The target is the hydrogenase maturation factor HypA from Methanosarcinales, or possibly one domain of it: MHESLLAHEIVESIMAVAHENAAIEIVSIKIGIGRLTHVNPDQLLFCLQILTRNSIAGEAEFEFEFISPTGRCVCGYKNEIEPENSDEKCDFNGYNQPVHEYIGMTCPHCSRAIELAGGNDLIIQSIEIEK

The starting design is a 79-residue minibinder: GVIQLSDNRWLVELGQVVSLNRFTPKELIKIIIKVKKILEKAFREFLKKYGLSNKRTYNMFEYQIDDLKEFYDYLKALQ

Backbone model:
Amino acid sequence: MHESLLAHEIVESIMAVAHENAAIEIVSIKIGIGRLTHVNPDQLLFCLQILTRNSIAGEAEFEFEFISPTGRCVCGYKNEIEPENSDEKCDFNGYNQPVHEYIGMTCPHCSRAIELAGGNDLIIQSIEIEK
Amino acid sequence: GVIQLSDNRWLVELGQVVSLNRFTPKELIKIIIKVKKILEKAFREFLKKYGLSNKRTYNMFEYQIDDLKEFYDYLKALQ
């Protein structure tokens, strides 16, 4: 149900934008998925395709871009987190840590908590329309 | 921004965050009911095509989303 509600909001928004631009068809839709949203892209796509059936977006191509968070510390430690990178060293010492292991972790430099930035939004980036 | 790609094609850049936080519980219930009706109608059409529409064990709310994805893939293959 979470993905279906998000899909409903996406469809409402893209239809409003298409109408404002006098579109006769939506050809493609680009969506940024923050990895910390825990959105299942297959479930989201399914809901989007059903909800756009028999509309000007009924044949639209959905494109997903995954957006990773950055882990930061006040000491200057910074690392972009990839979900499948678990054993790399930090950049100052070659360490990288994955997002799911970053929660509750401390900075290897100063032992302060690592702060996560970005990767927590679902974003309609753009639509391609025909007029 | 709005960018022309070709004679009749345009790219509309949004950068719009999608959120459910602006809705009251009552508004969310309305959206849930609307979405369930749309999904249930699509699922009933699928069941009719396979001769399964009168079986009580086929309830869209008891199926996982993966089952509905198989249904969608079937419809897509018919195009």

The site has two parts. Binder residues 8–18 run along the target's strand from D121 to K131, pairing backbone to backbone. A binder loop and two helices meet the target's helices around L5–E12 and D42–R53. All structures and binding outcomes here come from computational prediction, not measurement. Each mutant is compared with its parent, the best design up to that point.

## Mutant 1: Along the paired strand

W10Y, V12I and Q16E all sit on the binder's pairing edge. W10 rests on target I129 and K131, V12 on target V17, I127 and I129, and Q16 hydrogen-bonds to target S13. Predicted affinity holds steady. All three replacements keep their contacts, while I12 also reaches target N21 and E16 packs against target I124. The similar shapes probably leave the fit intact.

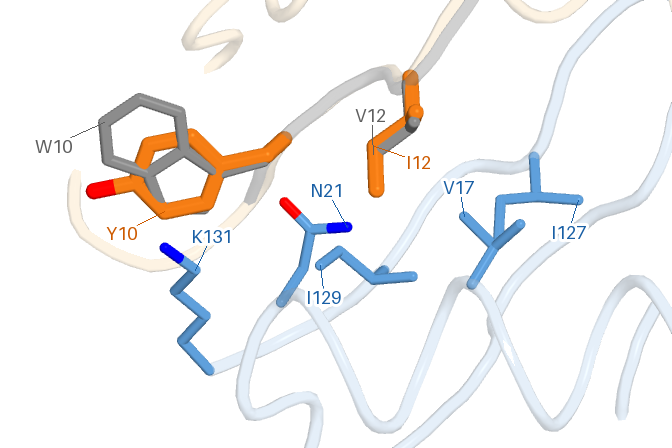
V12I and W10Y near target V17, N21, I127, I129 and K131, with old side chains gray, new ones orange and target residues blue. The close-ups each come from a single predicted structure, whose polar contacts are dashed; the discussion ignores those that don't recur across predictions.

## Mutant 2: Strand and loop

W10E replaces the ring over target I129 and K131. S19Y and F23N change loop residues that respectively graze and press on target E9. Predicted affinity falls sharply, and the model cannot place the binder reliably. Losing two aromatic contacts may be responsible, but there is no dependable structure to check.

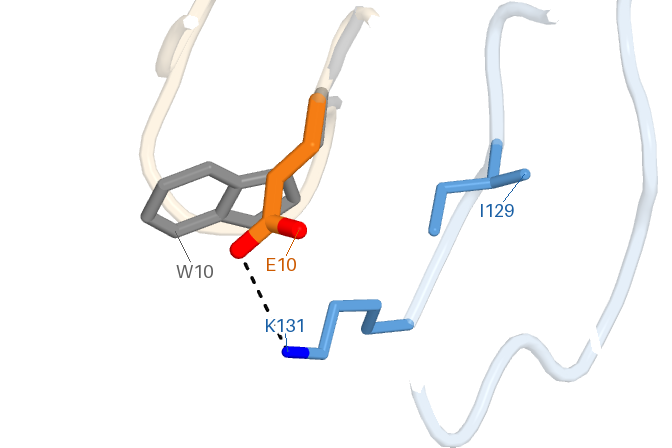
W10E with target I129 and K131.

## Mutant 3: Position 14 and the second helix

L14W enlarges a residue lying against target V17, I124 and S126. L68T and Y72W alter two that touch target F46, with Y72 also bonding to target Q49. The mutant performs like its parent in silico. W14 adds target I14 and I127, W72 shifts to target D42, L45 and F46, and T68 loses contact. Gains and losses may cancel.

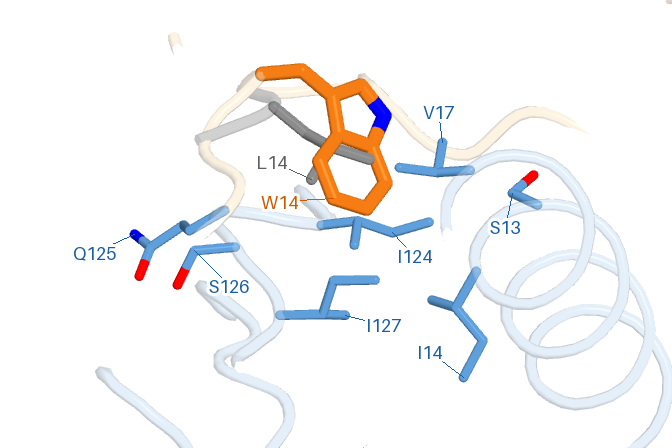
L14W among target I14, V17 and I124–I127.

## Mutant 4: Positions 10, 14 and 15

W10L shrinks the side chain on target I129 and K131, L14Y changes the one on target V17 and I124, and G15V adds bulk where the backbone bonds to target I124 and Q125. The combination is computed to be unfavorable. L10 keeps its contacts, but Y14 loses its packing, V15 loses the Q125 bond, and binder V12 no longer packs on target I127 or I129. The valine may be taking space that leucine 14 used to fill.

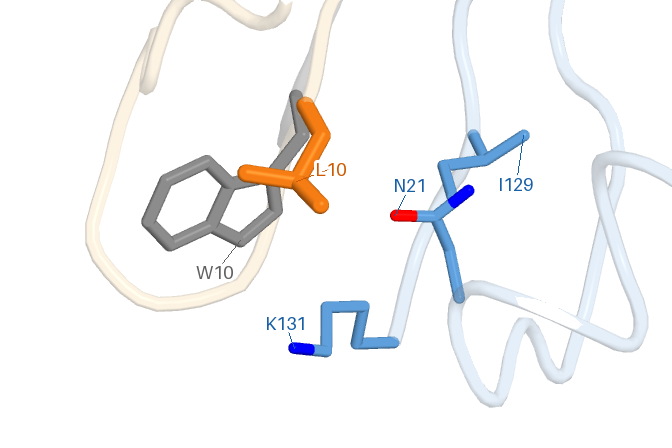
W10L beside target N21, I129 and K131.

## Mutant 5: Two light contacts

E13Q and A42L change residues that only brush the target, E13 at Q125 and S126, and A42 at I50 and R53. The mutant is about as likely to bind, by the model. Q13 stays peripheral, while L42 now packs against both target neighbors. Evidently, extra contact need not bring a predicted gain.

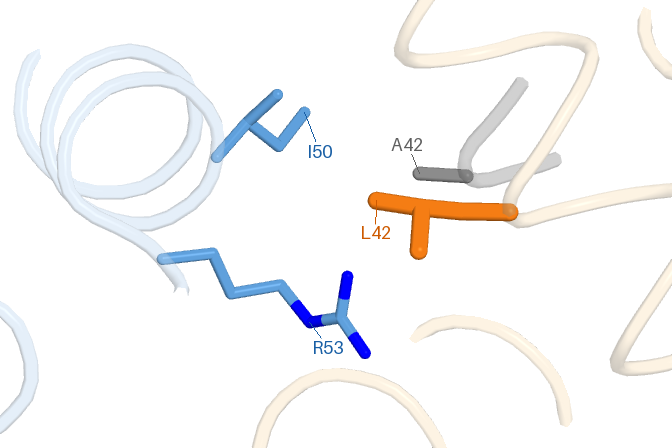
A42L next to target I50 and R53.

## Mutant 6: Leucines 14, 20 and 68

L14F, L20W and L68N replace leucines on target V17 and I124, on target L5 and L6, and on target F46, respectively. Together they are predicted to destabilize the complex. Both rings keep the old contacts, but N68 disengages, binder V18 leaves target I10, and binder N8 leaves target E130. The larger side chains may be prying neighboring residues away.

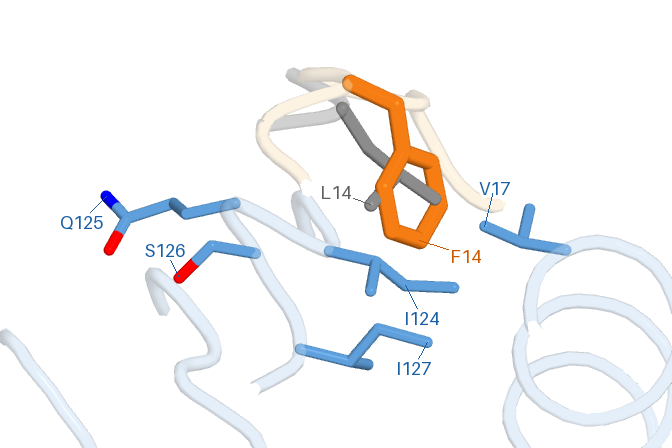
L14F against target V17 and I124–I127.

## Mutant 7: Around the acidic residues

L5A and L11F change binder leucines touching target E128, with L11 also on target S126. R22V removes a salt bridge to target E9. Predicted affinity barely moves. F11 still meets E128, while A5 and V22 make no lasting contact, suggesting that binder L5 and R22 contribute little.

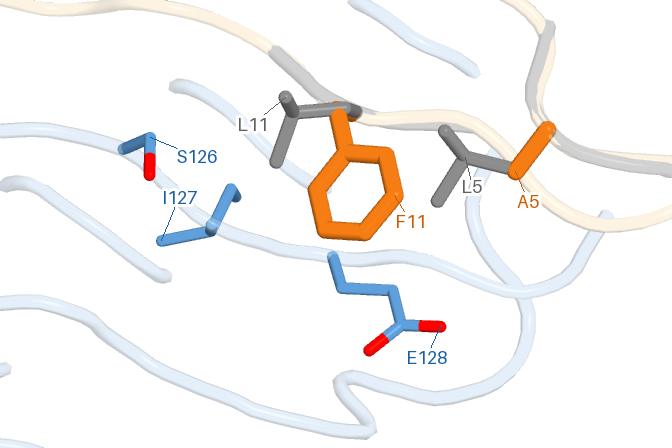
L11F and L5A near target S126, I127 and E128.

## Mutant 8: Exchanging charge and grease

R9L replaces an arginine that lies on target V27 and forms a salt bridge with target E128. I31R replaces an isoleucine on target L5 and H8. The mutant outperforms its parent in silico. L9 keeps the V27 contact, while R31 hydrogen-bonds to target H8 and forms salt bridges with target E9 and E12. A positive charge plausibly suits this acidic helix face, though the two mutations cannot be separated here. Both carry forward into the new parent.

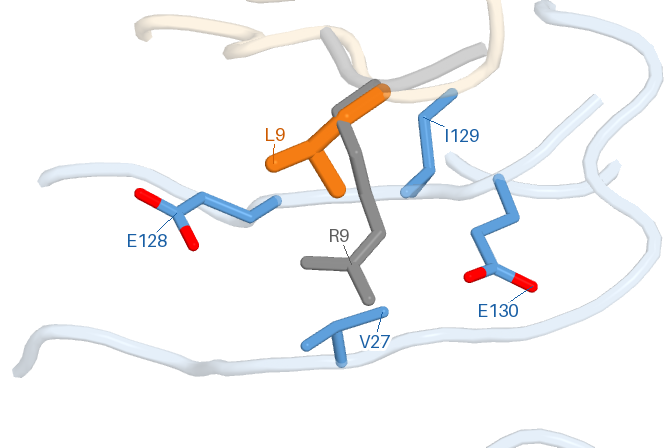
R9L beside target V27 and E128–E130.

## Mutant 9: Positions 10 and 16

W10Y and Q16E return without V12I, again changing the ring on target I129 and K131 and the partner of target S13. The pair is computed to be neutral. Y10 preserves the packing, and E16 keeps the hydrogen bond while adding contact with target I124. Tyrosine appears to be an adequate substitute for tryptophan.

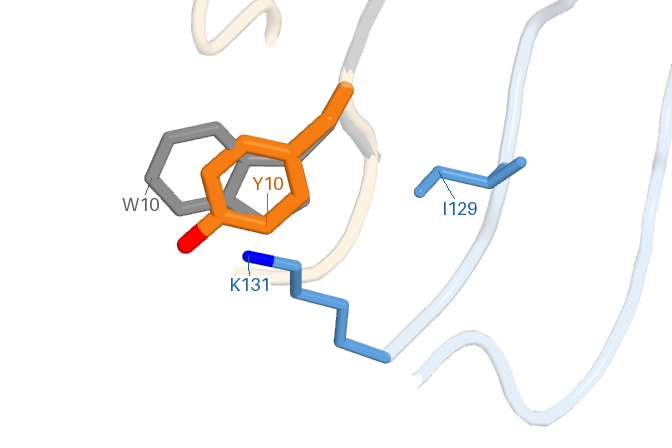
W10Y over target I129 and K131.

## Mutant 10: Two tryptophans

L14W enlarges the residue on target V17, I124 and S126, and L20W the one on target L5, L6 and E9. Predicted affinity falls. Both rings touch more of the target, yet binder V18 again loses target I10. Since L14W was tolerated in mutant 3, and both L20W mutants lose this contact, crowding at position 20 is the likelier cause.

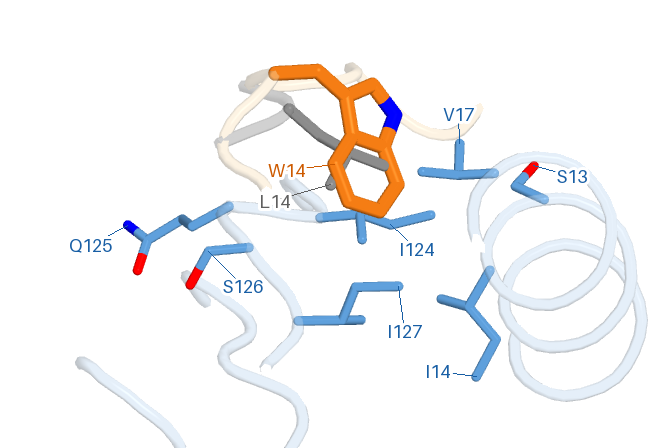
L14W surrounded by target I14, V17 and I124–I127.

## Mutant 11: Positions 13, 16 and 65

E13S shortens a residue skimming target Q125 and S126, Q16E changes the partner of target S13, and I65L reshapes a contact with target F46. In silico, the mutant matches its parent. Binder S13 remains marginal, E16 behaves as before, and L65 stays on F46. These changes seem too mild to matter.

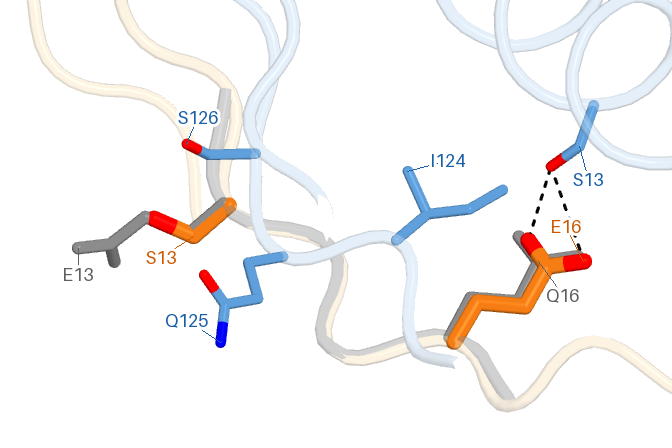
Q16E and E13S near target S13, I124, Q125 and S126.

## Mutant 12: Position 9 and the first helix

L9Y changes the residue on target V27, I38L the one on target L51, and E45Q the salt-bridge partner of target R53. This mutant is less likely to bind, by the model. Y9 keeps V27 and reaches target E130, but L38 only grazes L51 and Q45 lets go of R53. A looser grip by the first helix may explain the decline.

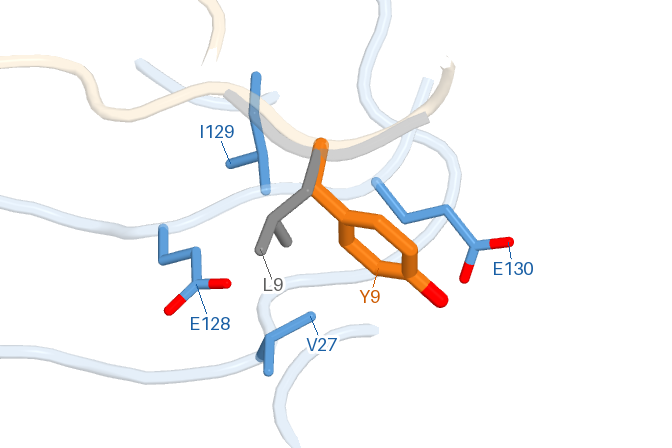
L9Y near target V27 and E128–E130.

## Mutant 13: Positions 11, 38 and 69

L11K changes a residue lightly touching target S126–E128. It comes with I38L, at the contact with target L51, and K69E, which reverses a charge lying against target D42 and F46. The set is computed to be unfavorable. K11 packs on S126 and E128, but L38 again pulls back and E69 loses contact. Isoleucine's branching may fit L51 better, and D42 may repel the glutamate.

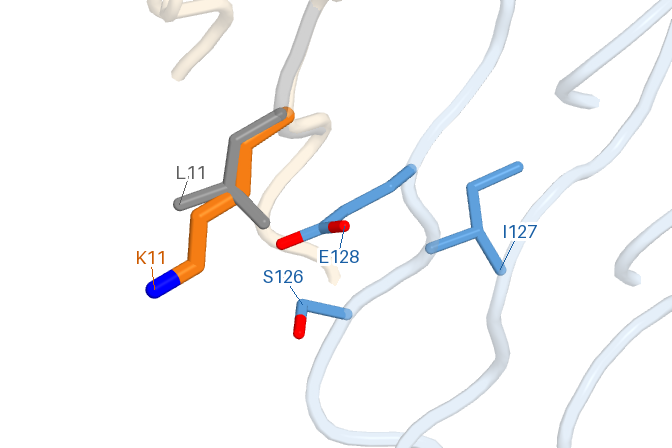
L11K alongside target S126, I127 and E128.

## Mutant 14: Glutamates at 14 and 17

W10Y, over target I129 and K131, joins L14E and V17E. Binder L14 rests on target V17, I124 and S126, and binder V17 on target D121. The mutant underperforms in silico. Of those packing partners E14 keeps only I124, E17 puts a negative charge beside D121, and binder G15 loses its bond to target Q125. W10Y was tolerated earlier, so the glutamates are the probable culprits.

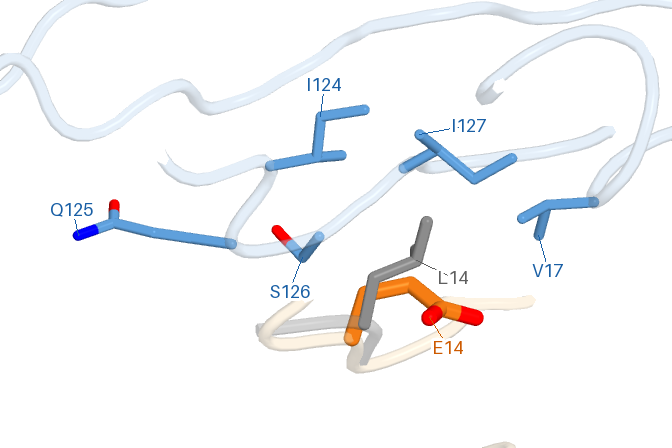
L14E facing target V17 and I124–I127.

## Mutant 15: Charges at 9 and 69

L9R restores the original arginine at target V27, and K69E replaces the lysine on target D42 and F46. The model predicts that they destabilize the complex. R9 regains its salt bridge with target E128, while E69 again makes no stable contact. Repulsion from D42 would fit both K69E mutants, although losing L9 may also cost something.

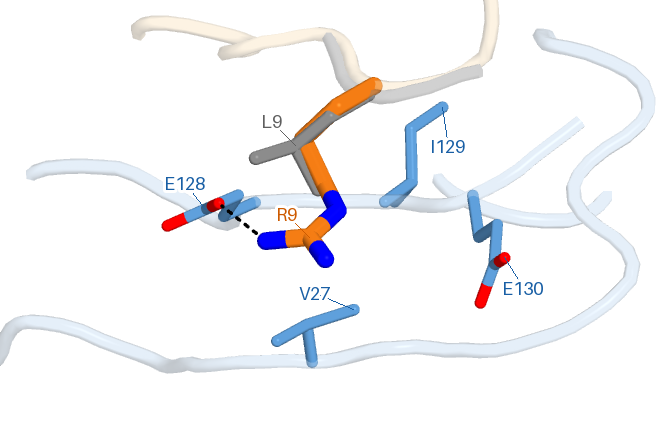
L9R near target V27 and E128–E130.

## Mutant 16: One smaller, one larger

V12A trims the side chain nestled among target V17, I127 and I129, while A42Y enlarges one on target I50. Predicted affinity drops. A12 keeps its backbone bond but loses all its packing, and Y42 adds target R53. Since leucine was tolerated at 42, the emptied hydrophobic patch is the stronger suspect, though tyrosine may be too large.

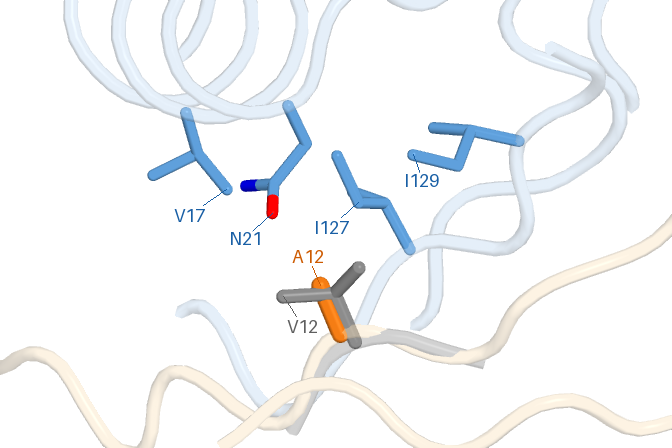
V12A opposite target V17, N21, I127 and I129.

## Mutant 17: Positions 16, 17 and 36

Q16E changes the partner of target S13, V17I lengthens the residue on target D121, and K36L replaces a first-helix lysine with no regular target contact. Predicted affinity rises sharply. E16 adds target I124 as before, I17 stays on D121, and L36 remains off the interface. Elsewhere, binder R56 gains a salt bridge with target D42, binder M60 packs on D42, and binder L20 reaches target H2.

Q16E gave no gain in earlier mutants, which points toward V17I, K36L or the combination. Their own contacts do not explain the jump, though L36 might alter how the binder's helices settle. All three enter the new parent.

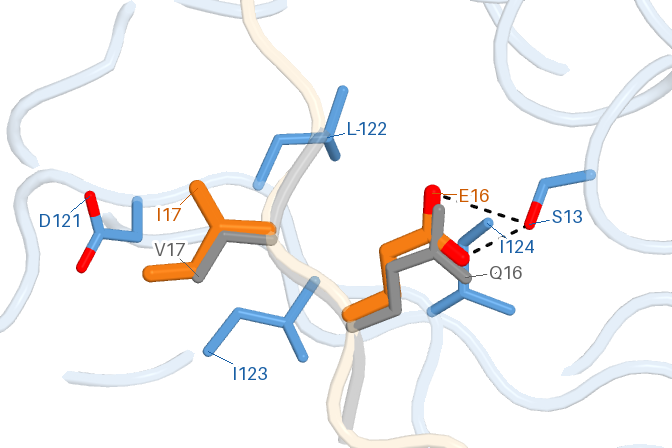
Q16E and V17I near target S13 and D121–I124.

## Mutant 18: Positions 11, 15 and 64

L11N changes a light contact with target S126–E128, and G15V replaces the glycine bonded to target I124 and Q125. Q64R replaces a second-helix glutamine that hydrogen-bonds to target E3, Q43 and the S4 backbone, and packs on target F46 and C47. The mutant is far less likely to bind, by the model. N11 touches E128 and V15 keeps both backbone bonds, but R64 loses all of glutamine's hydrogen bonds and merely rests on Q43 and F46. Arginine is probably too long for that polar site, though G15V also featured in an earlier decline.

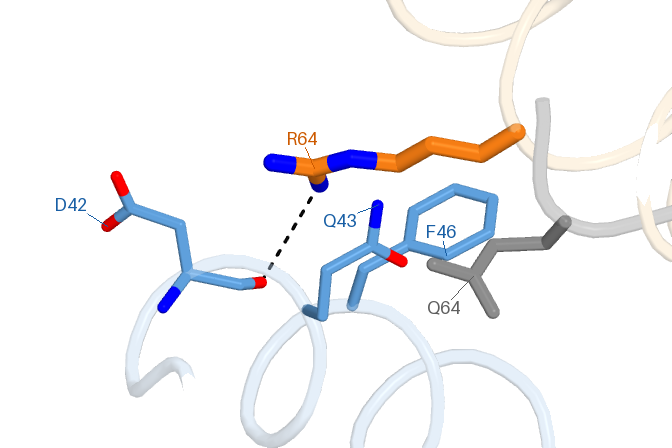
Q64R near target D42, Q43 and F46, with the old binder overlaid on the new pose.

## Mutant 19: Two phenylalanines

E13F replaces the glutamate brushing target Q125 and S126, and E45F the one paired with target R53. The computed effect is negligible. F13 hardly engages, while F45 packs against R53. The ring may compensate for the lost salt bridge, which the glutamine in mutant 12 could not do.

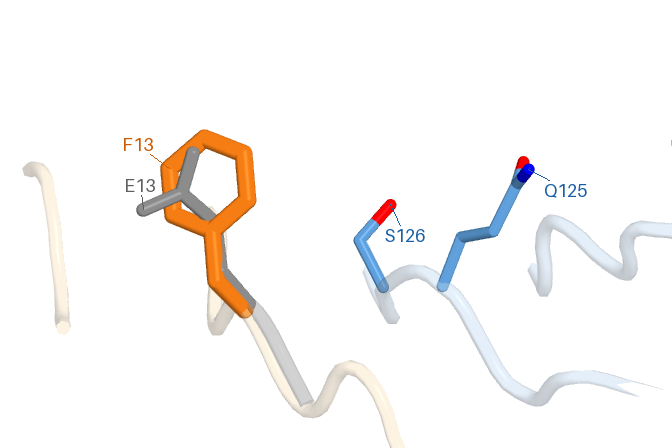
E13F beside target Q125 and S126.

## What the predictions favor

The best design is mutant 17, which carries R9L, Q16E, V17I, I31R and K36L and far outperforms the starting design in silico: GVIQLSDNLWLVELGEIVSLNRFTPKELIKRIIKVLKILEKAFREFLKKYGLSNKRTYNMFEYQIDDLKEFYDYLKALQ

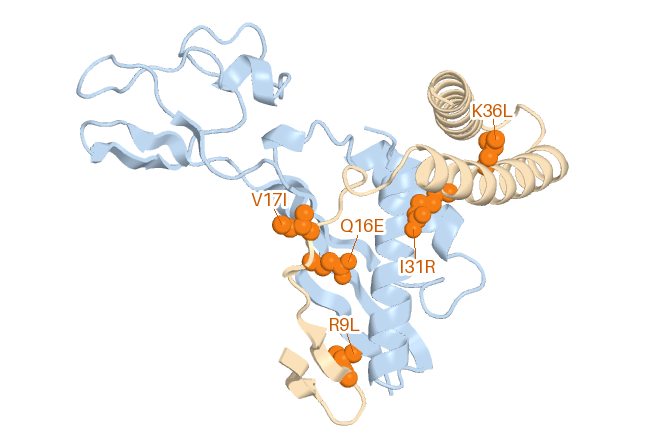
The final complex, with the target pale blue, the binder pale orange and side chains that differ from the start as orange spheres.

The predictions favor a binder edge paired with the target's strand and backed by hydrophobic side chains. That means an aromatic residue at binder position 10, valine or isoleucine at 12, and leucine at 14, where tryptophan is sometimes tolerated. Glycine is the safer choice at 15. Isoleucine at 17, leucine at 9 and leucine at 36 each arrived in an improved mutant, though none was tested alone. Position 13 accepts varied side chains.

Against the target's helices, the model favors leucine at binder position 20, arginine at 31 facing target E9, and isoleucine at 38 on target L51. Glutamine at 64 appears to anchor the second helix through hydrogen bonds, while binder M60 and F61 cover target F46.

The changes to avoid, all inferred from combined mutations, are acids at 10 or 14, acids at 17 or 69 near target aspartates, alanine at 12, valine at 15, tryptophan at 20, leucine at 38 and arginine at 64. In these predictions, side chains that match the shape and charge of their site matter more than added bulk.